Scientist: A tryptophan stands out on one strand of this target, at a site rich in tyrosines. The target is a DUF1036 domain-containing protein from Actinomycetes, possibly just one domain of it, and the binder is a nanobody.

Target: MQLHFRNNYGPRIWVSIMYYDPGCSAYGSPWATRGWWTIDYGGQAYVLNTNNRYAYFYAEAANGAVWAGQYGPIYVPQNAFNLCQNIGQTGARIVGLREVYIPSDVHTVNLT

Starting nanobody: EVQLVESGGGLVQAGGSLRLSCVASGIDIRYLMMAWYRQPPGNERDWVATIFGRSIHYADSVKGRFTVSRDNAKNTLYLQMNSLEPEDTATYYCWDNLHNIWGQGTLVTVSS

A model of the two together, with the target as the first chain:
Amino acid sequence: MQLHFRNNYGPRIWVSIMYYDPGCSAYGSPWATRGWWTIDYGGQAYVLNTNNRYAYFYAEAANGAVWAGQYGPIYVPQNAFNLCQNIGQTGARIVGLREVYIPSDVHTVNLT
Amino acid sequence: EVQLVESGGGLVQAGGSLRLSCVASGIDIRYLMMAWYRQPPGNERDWVATIFGRSIHYADSVKGRFTVSRDNAKNTLYLQMNSLEPEDTATYYCWDNLHNIWGQGTLVTVSS
């Protein structure tokens, strides 16, 4: 199943995700974090191919808007990252995640 | 202050069942990544299962025999253990990923 994000909001958006990665079990849980995808207005990013119906995301826009939720929270570094959940980075900021249900082989979250 | 307290361990015959509880305080476990681990006598702590949001994942050794659930109103994580084998003998711990906090453990002894 594919997960995509689309910028239907306006200003540039950066997206980070938390997703199921069974390879991360060696580090204490089967979950990973990854960011950032940069999405300009009208653009779309393919961020994940997964067998898990649930993934989690955080997004922020250049004008200060955020898409956040109660899940996690997770640490997100300023630079691009892909980490197993239990290997956080010093100095990264903490953000809350939204839950996404992936109902089909290709699912797009429209950021508005 | 965050605290996890496991209970429900004991002595059980092979083929039997137990339900373990992990009562959390100081945190809302609904949105957290929580896990069960076990430490067999004289061995390292092994991952058993993880719950995050609606996603639940199990180690191969327990799949089909163990079930994780969460009661959000009681802020309690459960591990239902069925078809117990002597190899399941261990101290069982619950774990909170965000704070990296463990409970004190509850001992499960499975006799043949």

Colleague: Every structure and binding outcome here is predicted, with nothing measured. Numbering runs sequentially along each chain, without an antibody scheme. Each trial is compared with the baseline, the best design so far. The starting nanobody cannot be placed confidently on the target.

Scientist: What does Gly53 to Pro do in the binder's CDR2?

Colleague: It is a predicted loss, so Gly53 stays. Proline restricts the backbone where glycine frees it, but neither design docks reliably, so contacts offer no explanation.

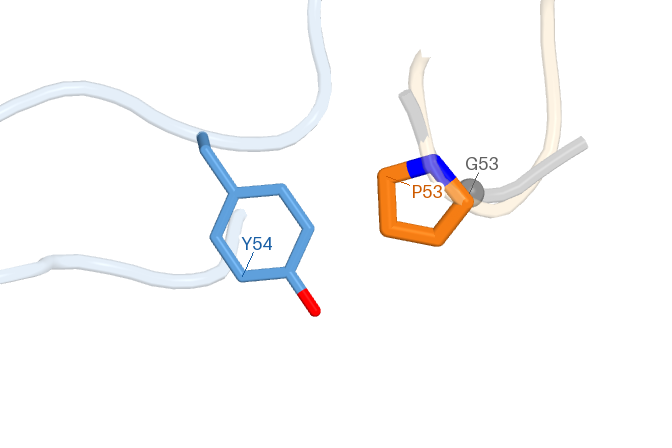
Gly53 to Pro near target Tyr54, with the old binder laid onto the new pose, the old side chain gray, the new one orange and target residues blue. These views use one predicted model apiece and draw its polar contacts as dashes; the text goes by what most predictions agree on, which may be fewer bonds.

Scientist: And Met33 to Leu, in CDR1?

Colleague: That comes out ahead in the prediction and becomes the baseline. The complex now has a credible pose, with Leu33 against the target's tryptophan, Trp31. Leucine is branched and less flexible than methionine, which may suit that flat ring.

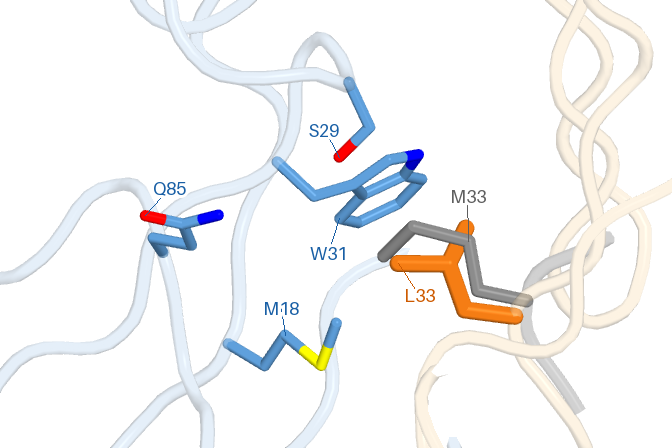
Met33 to Leu, with target Met18, Ser29, Trp31 and Gln85.

Scientist: How does Phe52 to Trp fare in CDR2?

Colleague: It brings a large predicted loss and is dropped. Phe52 nestles among target Met18, Trp31, Tyr56, Tyr71 and Gly72, with a backbone hydrogen bond to Tyr56. With tryptophan the pose becomes uncertain, perhaps because the larger ring fits that hydrophobic cluster poorly.

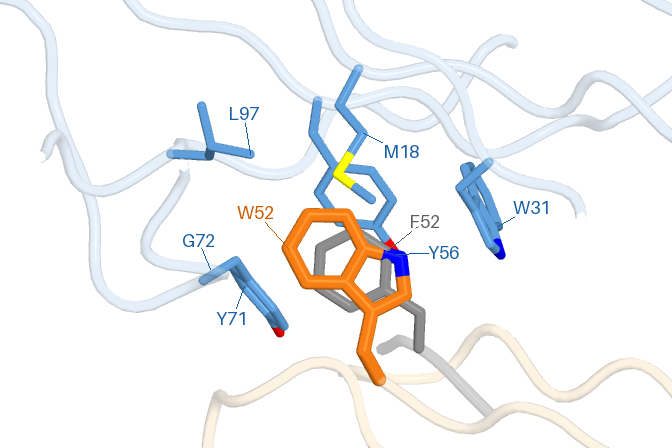
Phe52 to Trp, with target Met18, Trp31, Tyr56, Tyr71, Gly72 and Leu97.

Scientist: What about His57 to Asn, also in CDR2?

Colleague: A predicted gain, and it is carried forward. Both side chains rest against target Tyr20, while the binder's Trp95 gains contact with target Ser29. The smaller amide may let the nanobody settle more comfortably.

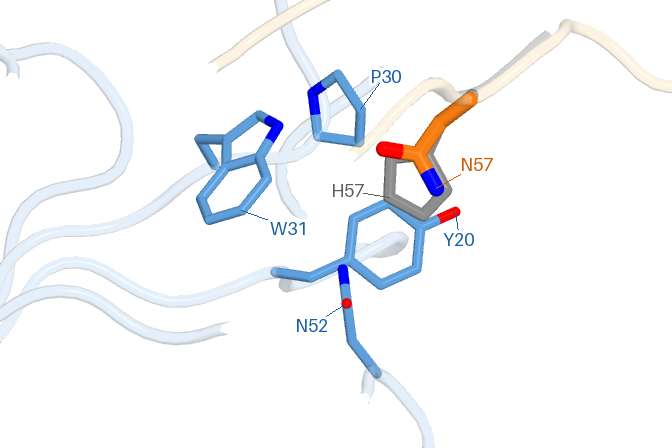
His57 to Asn, with target Tyr20, Pro30, Trp31 and Asn52.

Scientist: In CDR3, what happens with Asn97 to Asp?

Colleague: It comes out behind in the prediction, so Asn97 remains. The asparagine grazes target Asn86, and the aspartate only brushes Gln85. Elsewhere, the backbone hydrogen bond between binder Arg54 and target Glu99 disappears. The new negative charge may shift the pose, though such faint local contacts explain little.

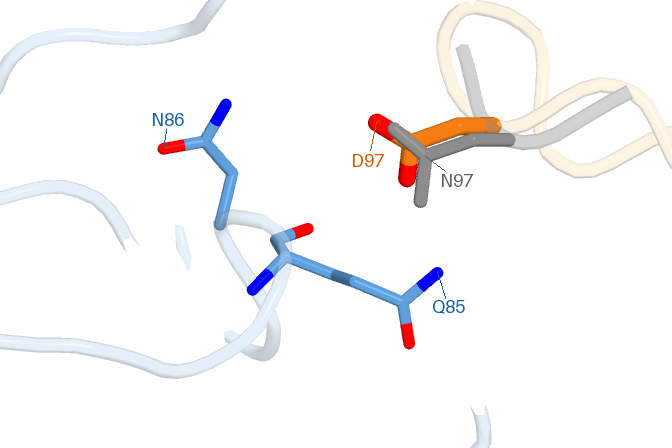
Asn97 to Asp, with target Gln85 and Asn86.

Scientist: What does the mutation Tyr31 to Phe do in the binder's CDR1?

Colleague: The prediction is about level, and Tyr31 stays. Removing the hydroxyl removes a hydrogen bond to target Gln70, but the ring still lies against Gln70 and Tyr71, and the backbone still bonds to that of Gly72. The hydroxyl seems dispensable.

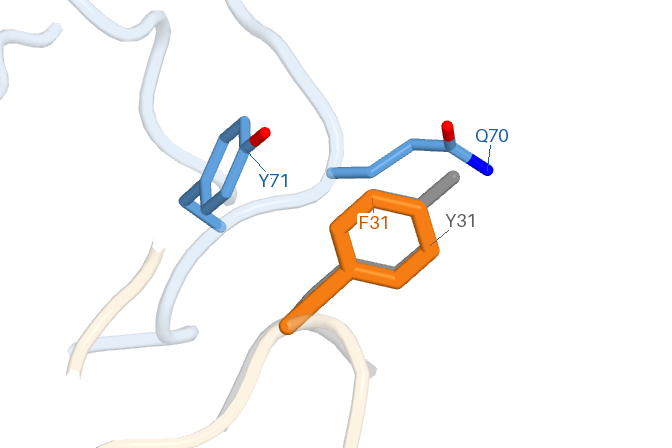
Tyr31 to Phe, with target Gln70 and Tyr71.

Scientist: And Ser55 to Ala, in CDR2?

Colleague: That gives a large predicted gain and a new baseline. Serine touches target Trp31 and hydrogen bonds to Asn52, whereas alanine keeps only the Trp31 contact. However, binder Asn57 now bonds to Asn52, and binder Thr50 both rests against Trp31 and hydrogen bonds to it. Giving up one polar group apparently lets its neighbors make better contacts.

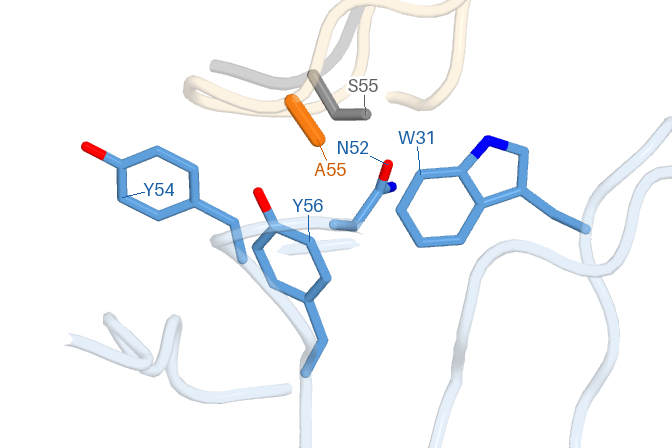
Ser55 to Ala, with target Trp31, Asn52, Tyr54 and Tyr56.

Scientist: How does Gly53 to Ala do in the same loop?

Colleague: It falls far behind in the prediction and is discarded. Glycine only skims target Tyr56, Tyr71 and Glu99, while alanine presses against Tyr71. Binder Asn57, Leu98 and Asn100 pick up contacts, but Thr50 loses its hold on target Trp31, and Phe52 loses its backbone bond to Tyr56. Even a methyl group seems enough to displace the loop.

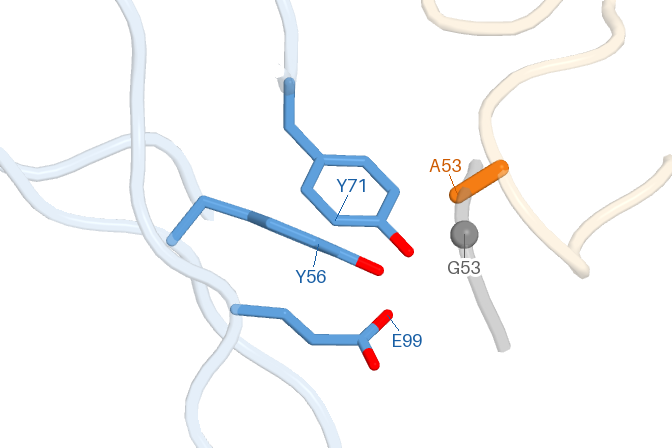
Gly53 to Ala, with target Tyr56, Tyr71 and Glu99.

Scientist: What comes of Asn57 to Arg?

Colleague: A large predicted loss, so Asn57 is kept. The asparagine sits against target Tyr20 and bonds to Asn52, but with arginine the nanobody has no dependable placement. A long, charged side chain may be too much for this spot.

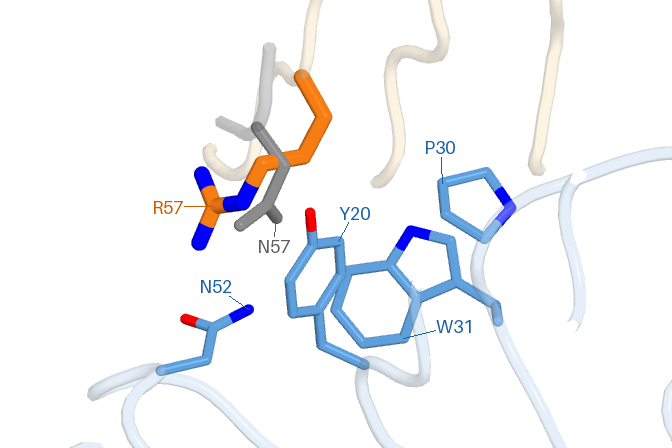
Asn57 to Arg, with target Tyr20, Pro30, Trp31 and Asn52.

Scientist: And Asn57 to His, restoring the starting residue?

Colleague: This comes out far behind in the prediction, leaving the baseline unchanged. Histidine keeps the Tyr20 contact and the Asn52 bond, and also reaches target Trp31. Yet binder Thr50 loses both its interactions with Trp31, and Arg54 no longer lies against target Glu99. The ring may crowd Thr50 out, which fits a preference for a compact residue at 57.

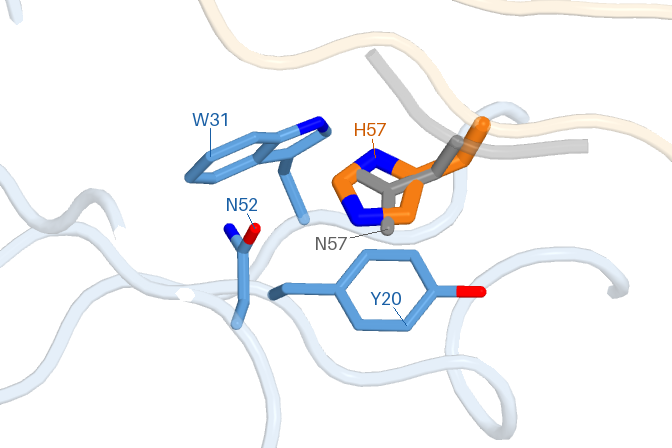
Asn57 to His, with target Tyr20, Trp31 and Asn52.

Scientist: What does Phe52 to Trp do now that Ala55 and Asn57 are present?

Colleague: The predicted loss is again large, and Phe52 stays. This time the pose holds, and tryptophan keeps most of phenylalanine's contacts, trading target Gly72 for Leu97. Binder Tyr37 gains a bond to the Ser29 backbone and Ala55 meets target Tyr54 and Tyr56, but Thr50 parts from Trp31. The extra bulk probably pushes the loop out of position.

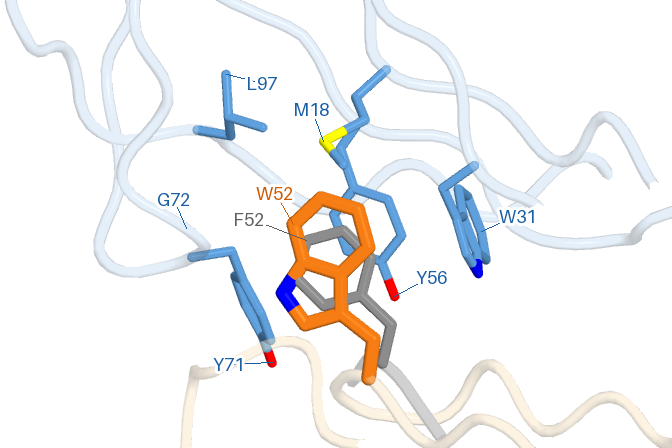
Phe52 to Trp, with target Met18, Trp31, Tyr56, Tyr71, Gly72 and Leu97.

Scientist: How about Arg54 to Ala, in CDR2?

Colleague: The prediction shows a large loss, so the arginine is retained. Arg54 lies along target Tyr54 and Glu99 and forms a salt bridge with the glutamate. Alanine keeps the Tyr54 contact and the backbone bond to Glu99, but has neither the charge nor the reach, and both may matter. Binder Ala55 gains contact with Tyr54, while Thr50's bond to Trp31 breaks.

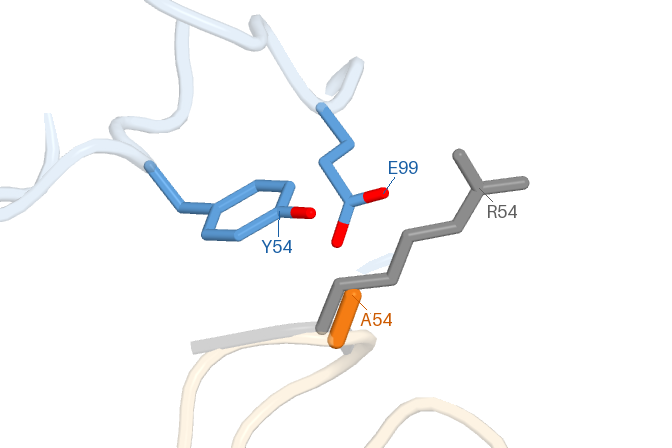
Arg54 to Ala, with target Tyr54 and Glu99.

Scientist: What happens with the binder's Tyr31 to Trp?

Colleague: There is no real predicted change, so the baseline stands. Like phenylalanine, tryptophan lacks the hydrogen bond to target Gln70 but preserves the contacts with Gln70 and Tyr71 and the backbone bond to Gly72. This position appears to accept aromatic rings of different sizes.

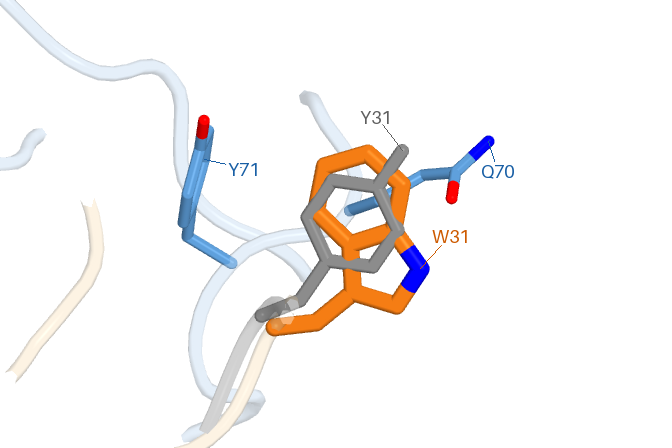
Tyr31 to Trp, with target Gln70 and Tyr71.

Scientist: And Leu98 to Phe, in CDR3?

Colleague: It comes out ahead in the prediction and joins the baseline. Leucine touches only target Pro73, while phenylalanine also reaches Tyr75 and Ile94. The broader ring plausibly covers more of that hydrophobic patch.

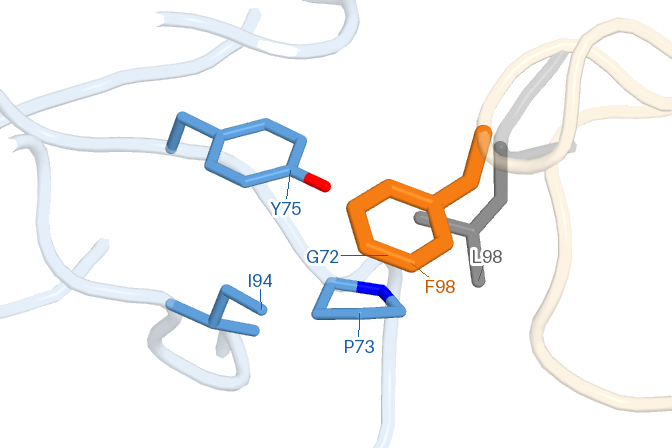
Leu98 to Phe, with target Gly72, Pro73, Tyr75 and Ile94.

Scientist: What does Gly53 to Arg do?

Colleague: It is a large predicted loss and is set aside. Glycine lies close to target Tyr56, Tyr71 and Glu99, and although arginine could in principle pair with that glutamate, the pose becomes unreliable. With proline and alanine also losing, the loop likely needs glycine's small size or backbone freedom.

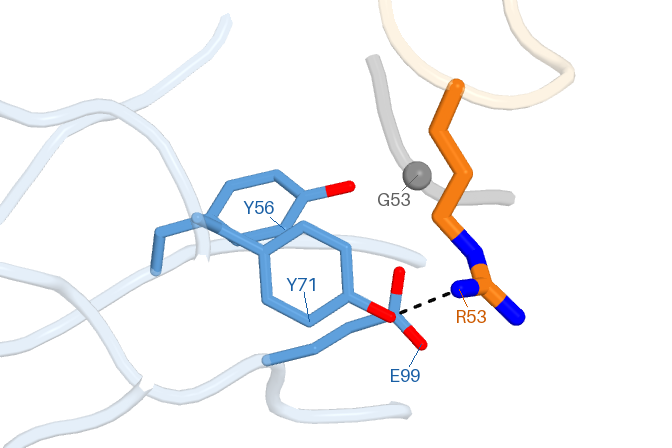
Gly53 to Arg, with target Tyr56, Tyr71 and Glu99.

Scientist: And Leu33 back to Met, in CDR1?

Colleague: That lands far behind in the prediction, so Leu33 remains. Both residues touch target Trp31, and binder Ala55 even gains contact with target Tyr54. The contacts don't explain the loss, but it agrees with the earlier preference for leucine.

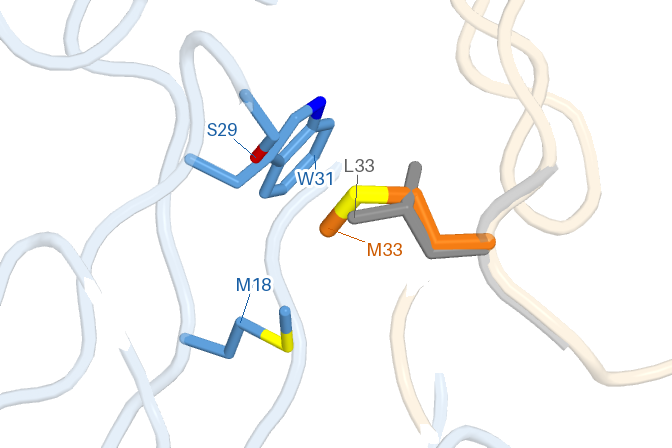
Leu33 to Met, with target Met18, Ser29 and Trp31.

Scientist: Which design is best overall?

Colleague: The one carrying Met33 to Leu, Ser55 to Ala, His57 to Asn and Leu98 to Phe. It comes out far ahead of the start in the prediction, with a confidently modelled interface.

Final nanobody: EVQLVESGGGLVQAGGSLRLSCVASGIDIRYLLMAWYRQPPGNERDWVATIFGRAINYADSVKGRFTVSRDNAKNTLYLQMNSLEPEDTATYYCWDNFHNIWGQGTLVTVSS

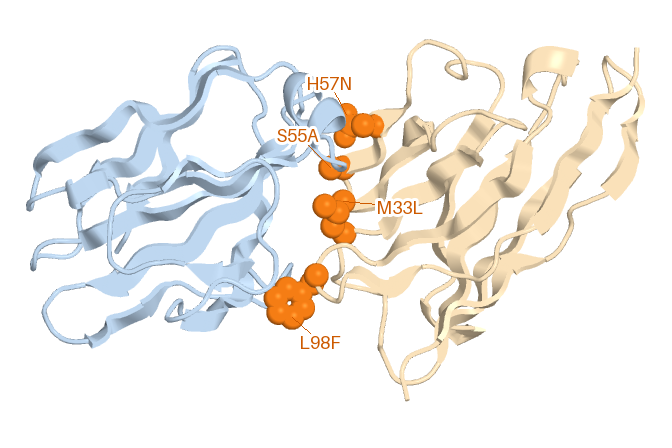
The whole final complex, with the target pale blue, the binder pale orange and side chains that differ from the start as orange spheres.

Scientist: So what does this target want from a binder?

Colleague: The predictions favor a close fit around target Trp31, made by the binder's Leu33, Thr50, Phe52 and Ala55. Thr50 is never mutated, but its hydrogen bond to Trp31 appears with the largest gain and vanishes in several large losses.

Nearby, they favor glycine at binder position 53, arginine at 54 against target Tyr54 and Glu99, and a compact, polar asparagine at 57 for Tyr20 and Asn52. The arginine's salt bridge is absent from the final model, so its packing may count too. Position 31 takes any of the aromatics tried, and 98 prefers phenylalanine over leucine against target Pro73, Tyr75 and Ile94. Binder Tyr37, Trp47 and Trp95, all untested, help cover the target loop from Gly28 to Pro30.

The predictions disfavor extra bulk at 52, 53 and 57, methionine at 33, serine at 55, alanine at 54 and aspartate at 97. Added contacts do not appear to make up for disturbing the fit around the target's Trp31.